The binding site on this aldolase from Epilithonimonas poses a problem of mixed chemistry. Aliphatic and aromatic side chains lie beside a cluster of lysine, arginine and glutamate, so a partner must cover nonpolar surface while accommodating charges that are costly to take out of water. The partner here is a helical minibinder of 71 residues. All structures and binding effects described are computed, not measured.

The target sequence is: MNAKLVADEINYWSVLIYYNNKKNTVISSKTTVISESELSEKEKIIYNKLKDWRADKAREAQLPAYIIFHNTHLMSIARHKPCTLDDLENVNGIEKRKVEKFGIEILEVLENA

The starting binder is: VTIKELYRQIQQAFKQSDPDDPKAVKARVSPLIKQLKSLAEKDDDGEEDEQIEFIIEILIDFLEDEDDEED

Modelled complex:
Amino acid sequence: MNAKLVADEINYWSVLIYYNNKKNTVISSKTTVISESELSEKEKIIYNKLKDWRADKAREAQLPAYIIFHNTHLMSIARHKPCTLDDLENVNGIEKRKVEKFGIEILEVLENA
Amino acid sequence: VTIKELYRQIQQAFKQSDPDDPKAVKARVSPLIKQLKSLAEKDDDGEEDEQIEFIIEILIDFLEDEDDEED
């Protein structure tokens, strides 16, 4: 009889559900992980242009590109395709300070895509 | 130690770090970034380099972002 094993699996699922519920206001936008394989061809084009833009910023700062933005943040921007600074702030993982500093440039990249 | 020297030490620490191990990178640069932030706050008399202030905010965001795993 595997009743104890079943209880362990239920506890595992309960922990995952509890953790997600506790972070619901944060996780629903912040932790959406997008792999490159999930992006459409149009979204990949936008993503690559955002990566080029990030590379320029990283070169200016002489820091690694992922310090400017992570790839998952750029992929989320490419998927969401925000049209305004307010829309950009709603994208998962995009912090207000980065929108204030980069938002106009990001919107320009999106428009030129 | 000056703000410019700390910034250059941080840049060098990133260049010498293994980008495949973001936890090790954060551990290496964290004390430097905290020292830079502290020094910039003490030297807040209106001669702040806009570039340096921007870099500090990016670096602090990097340290605090738990979702930022390497590609």

At the outset, the binder's first helix offers Y7 to the backbone of target A61 and lays F14 against target L63, P64 and I67. Its third helix sets F54, I58, L59 and F62 on the site, while E57 and D61 form salt bridges with target K101 and R97, respectively. This is the first working design.

In the opening round, the Q11D/D67S variant shows poorer predicted binding. Binder Q11, in the first helix, grazes target A61, Q62 and L63, and D67, in the binder's tail, rests on target K30. The variant cannot be placed reliably on the target, so the cause is uncertain. Neither mutation is kept.

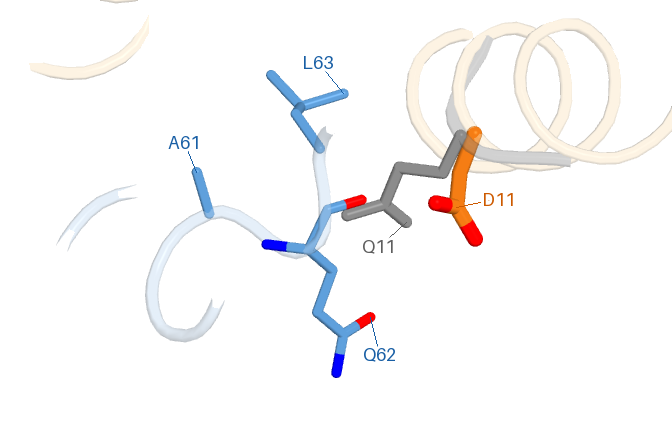
Q11D near target A61, Q62 and L63, with the variant laid onto the earlier pose, the old side chain gray, the new one orange and target residues blue. Here and below, any dashes link polar atoms that lie close in one sampled model; only those that persist from model to model count as bonds in the text.

With I55V/D67N in place, modelled binding is about the same as for the working design, which stands. In the third helix, valine brushes target A61 and L63 just as isoleucine does. Binder N67 gives up the contact with target K30, suggesting that this contact is worth little.

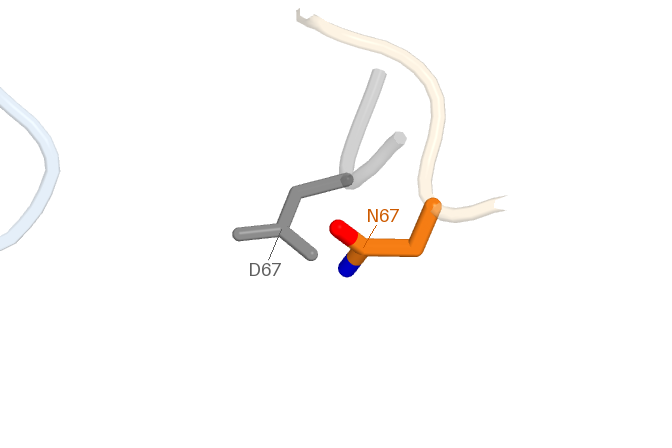
D67N, with the old binder laid onto the new pose and no target residue close enough to draw.

Variant E57L/E69V is predicted to behave as a binder equivalent to the working design, and is set aside. Binder position 57 trades its salt bridge with target K101 for packing against target R97, while tail position 69 stays free. Either the salt bridge adds little or the new packing compensates.

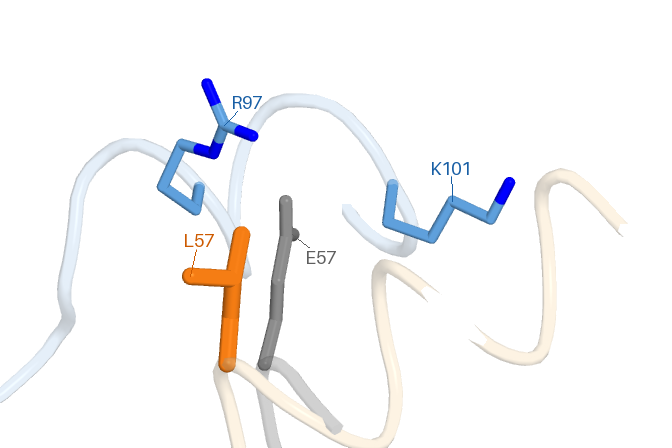
E57L with target R97 and K101.

Provided Q11N/F62M is present, the binder's hold is expected to loosen. The pair shortens the binder's glutamine near target A61 and replaces the ring lying on target Y66 and I67 with a flexible chain. Either could be costly, but no dependable pose emerges to tell them apart. Both are dropped.

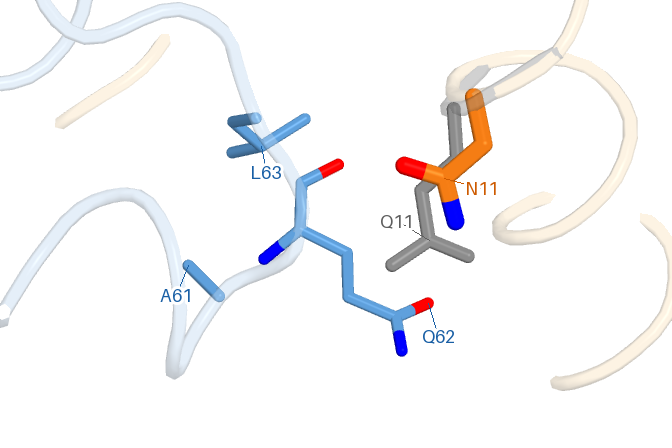
Q11N near target A61, Q62 and L63, with the variant laid onto the earlier pose.

The next round evaluates V25E/E57H/I58L, and the result is a tighter predicted binder than the working design. In the second helix, V25 only skims target Y66, whereas E25 hydrogen-bonds to it, as suits a carboxylate beside a tyrosine. Binder H57 replaces the bridge to target K101 with a hydrogen bond and packing at target R97. Binder position 58 moves from target I67, I68 and F102 to I68 and K98.

The pose shifts as well, bringing binder L59 onto target I67 and ending the close approach of two like charges, binder D65 and target E95. Any of these changes may contribute, and all three mutations are carried forward.

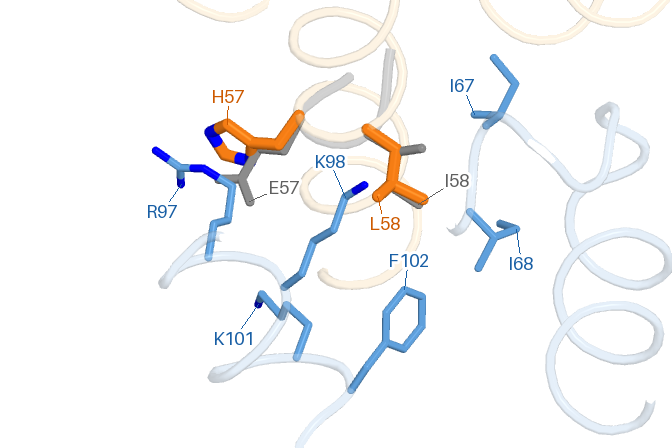
I58L and E57H with target I67, I68, R97, K98, K101 and F102.

The P22A/D71N variant shows better computed binding and becomes the working design. Neither binder position, 22 in the second helix or 71 at the chain's end, holds the target steadily before or after. Elsewhere, binder H57 transfers its hydrogen bond from target R97 to E95 and also settles against that glutamate. Histidine is a plausible partner for a carboxylate, but the contacts do not show how the mutations bring this about.

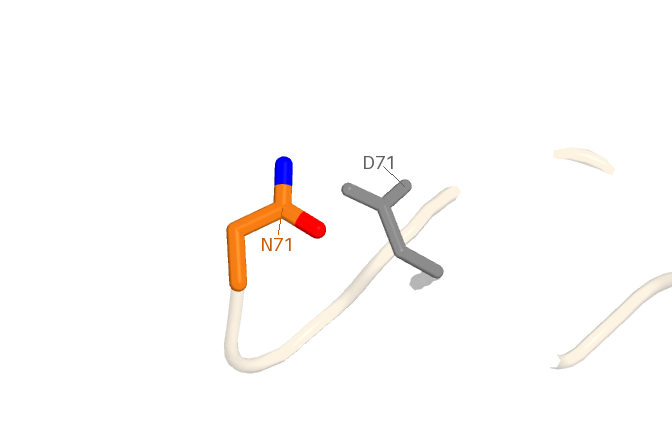
D71N, with the old binder laid onto the new pose and no target residue within drawing range.

With F62W/E70K in place, binding is predicted to be stronger than for the working design, and both mutations are kept. Binder W62 lies on target Y66 and I67 as the phenylalanine does, perhaps covering them more fully with its larger ring. In the tail, K70 forfeits the hydrogen bond and packing that E70 has with target N71. The tryptophan is an attractive explanation, though it is not tested alone.

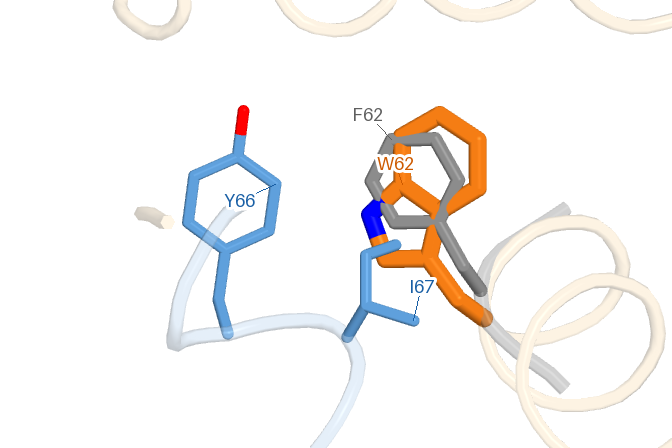
F62W with target Y66 and I67.

Variant E66P/K70S behaves in the model as the working design's equal, and is not adopted. Both positions lie in the binder's tail and lack lasting target contacts with either side chain, which fits the neutral result.

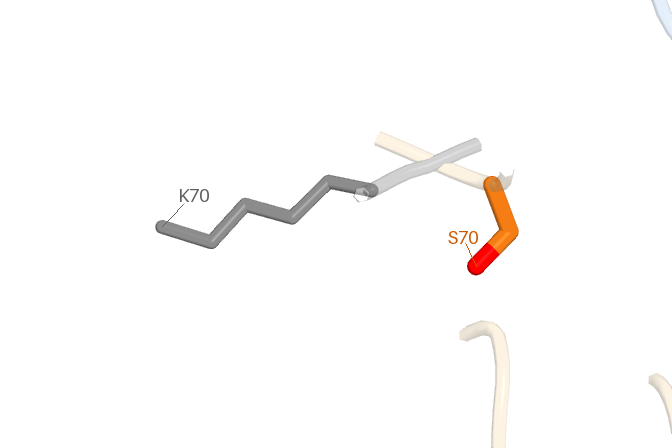
K70S, with no target residue near enough to show.

Provided F14Q/F54T/E69K is present, the predicted hold loosens greatly. The working design, which is retained, uses F14 to cover target L63, P64 and I67, and F54 to cover target R97, K98, K101 and F102; its E69 has no steady partner. The variant finds no reliable pose. Probably glutamine and threonine cannot replace the broad nonpolar faces of the rings, though the loss cannot be apportioned.

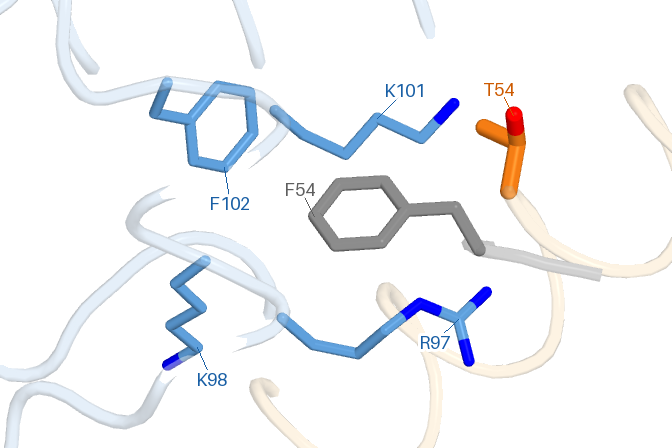
F54T near target R97, K98, K101 and F102, with the variant laid onto the earlier pose.

Under evaluation next is Y7V/W62V, which gives a looser predicted binder and is discarded. Binder V7 loses the tyrosine's hydrogen bond to the target A61 backbone and its packing on target L63. Binder V62 reaches target I67 but no longer Y66. As the pose shifts, binder L59 slides from target I67 to L63, binder P19 leaves target Y66, and binder H57 loses its hydrogen bond to target E95. Valine seems too short at one or both positions.

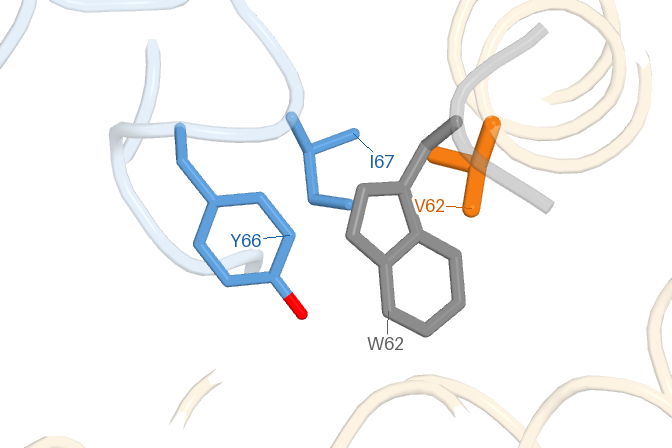
W62V with target Y66 and I67.

The K15R/E69L/K70S variant shows essentially unchanged binding in the model, so the working design stays. In the first helix, R15 forms a hydrogen bond to target Q62 that the lysine lacks, while both tail positions remain unengaged. An added hydrogen bond need not pay, possibly because it only replaces bonds to water.

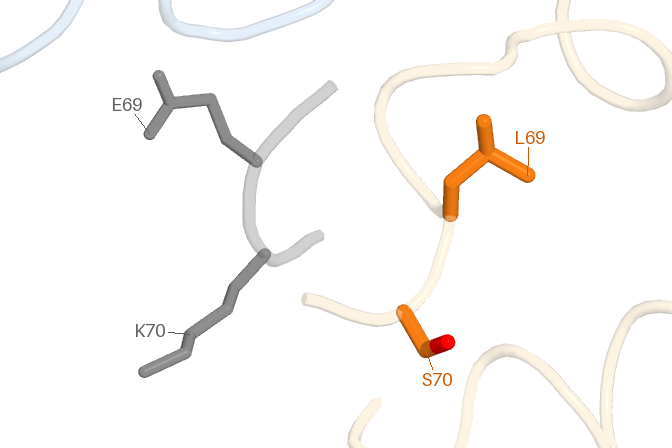
E69L and K70S, with the old binder laid onto the new pose and no target residue close enough to draw.

With P19L/D61S in place, computed binding is stronger than for the working design, and the pair is adopted. Binder loop position 19 loses its contact with target Y66, and binder position 61 goes from grazing target K98 to grazing E95. Meanwhile the binder's tail engages, with D67 against target H70 and K70 against target Y66. The benefit may therefore be indirect, although removing a negative charge near target E95 could also help.

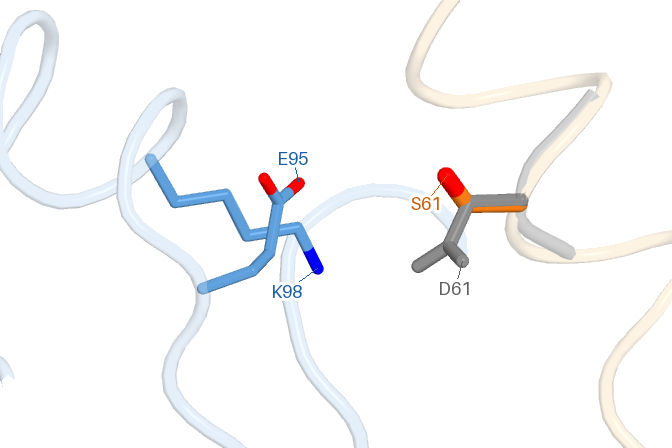
D61S with target E95 and K98.

Variant E53L/F54H is predicted to behave as a compromised binder, and is not kept. In the third helix, L53 loses a faint contact with target R97, and H54 retains target K101 and F102 but not K98. Binder H57 turns from target E95 to hydrogen-bond with R97, binder S61 bonds to E95 instead, and binder D67 leaves target H70. A smaller, more polar ring may cover the lysines' hydrocarbon stems less well than phenylalanine.

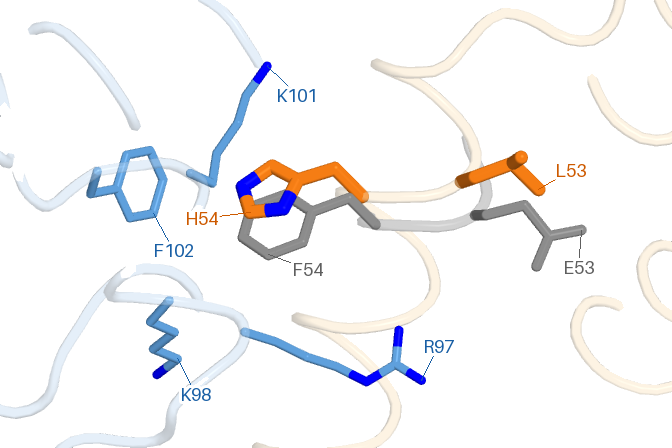
F54H and E53L with target R97, K98, K101 and F102.

Provided E25G/H57R is present, the hold is expected to loosen sharply, so the working design stands. Binder G25 has no side chain to hydrogen-bond with target Y66. Binder R57 loses target E95 and lies against target R97, a like charge. Binder D65 again approaches target E95, binder D65 and D67 release target H70, and binder F54 leaves target K98. New contacts from binder A22 to target Y66 and binder S61 to target E95 apparently fail to compensate.

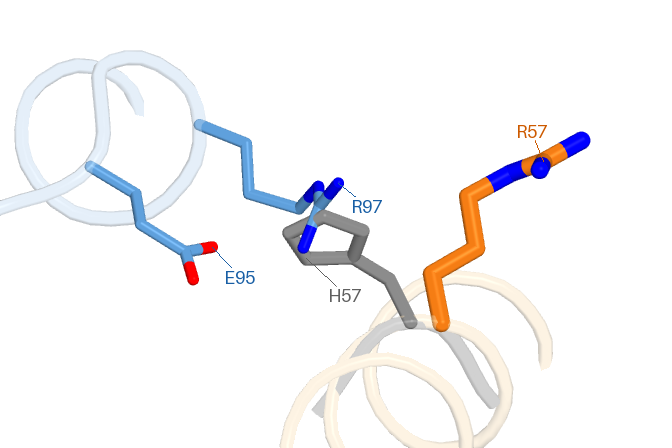
H57R with target E95 and R97.

When Y7H/F14A is evaluated, the result is a far looser predicted binder, and it too is set aside. Binder H7 preserves the hydrogen bond to the target A61 backbone but not the packing on L63, and binder A14 retains only target P64. Binder Q11 also loses its own bond to that backbone, and binder D67 parts from target H70. Uncovering target L63 and I67 is a likely cause, which the surviving hydrogen bond does not appear to offset.

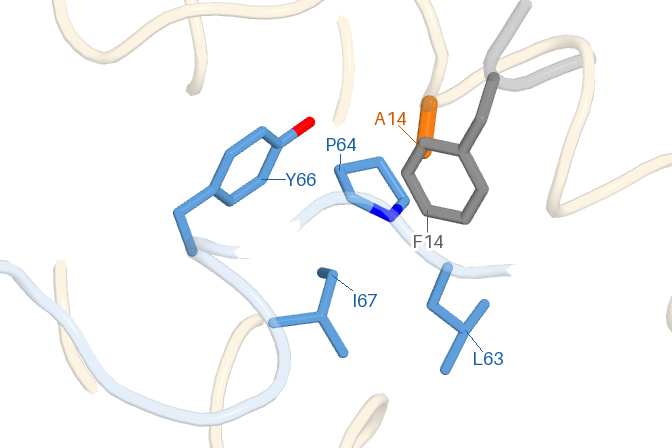
F14A with target L63, P64, Y66 and I67.

The K23A/E66P variant shows better predicted binding and is carried forward. Neither binder position has a steady target contact before or after, so the contacts offer no explanation. Alanine may stabilize the second helix and proline may restrain the tail, though E66P brings no gain when paired earlier with K70S.

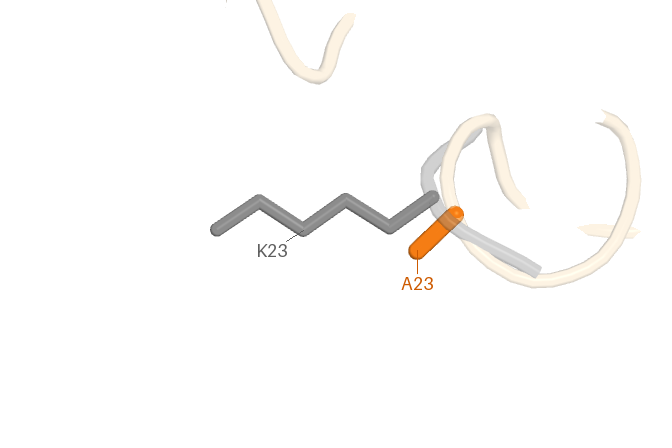
K23A, with no target residue near enough to show.

This variant is the best design overall, with far better predicted binding than the start and a confidently modelled interface. It carries P19L/P22A/K23A/V25E/E57H/I58L/D61S/F62W/E66P/E70K/D71N.

Its sequence is: VTIKELYRQIQQAFKQSDLDDAAAEKARVSPLIKQLKSLAEKDDDGEEDEQIEFIIHLLISWLEDPDDEKN

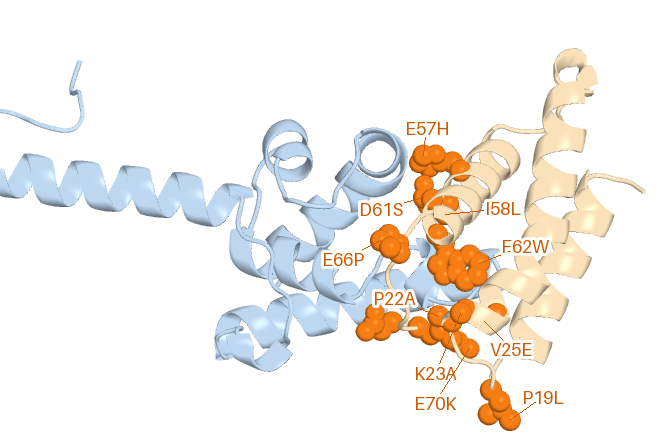
The final complex, with the target pale blue, the binder pale orange and side chains that differ from the start as orange spheres.

The predictions favor a binder that covers this site with large aromatic side chains. Binder F14 lies over target L63, P64 and I67, binder W62 over target Y66 and I67, and binder F54 against target F102 and the neighboring basic residues. Binder Y7 both covers target L63 and bonds to the A61 backbone, while binder L58 and L59 add aliphatic packing on target K98 and I67.

Around this core, the predictions favor well-placed hydrogen-bonding groups: binder Q11 at the target A61 backbone, binder E25 at target Y66, and binder H57 between target E95 and R97. The starting salt bridges appear dispensable. The tail tolerates varied substitutions, although it ends with binder K70 on target Y66 and binder N71 hydrogen-bonded to target H70 and N71.

Because the mutations come in groups, each preference remains an inference. Within that limit, the predictions disfavor smaller or more polar replacements for the binder's aromatics, a shortened side chain at its position 11, and glycine at its position 25 combined with arginine at 57.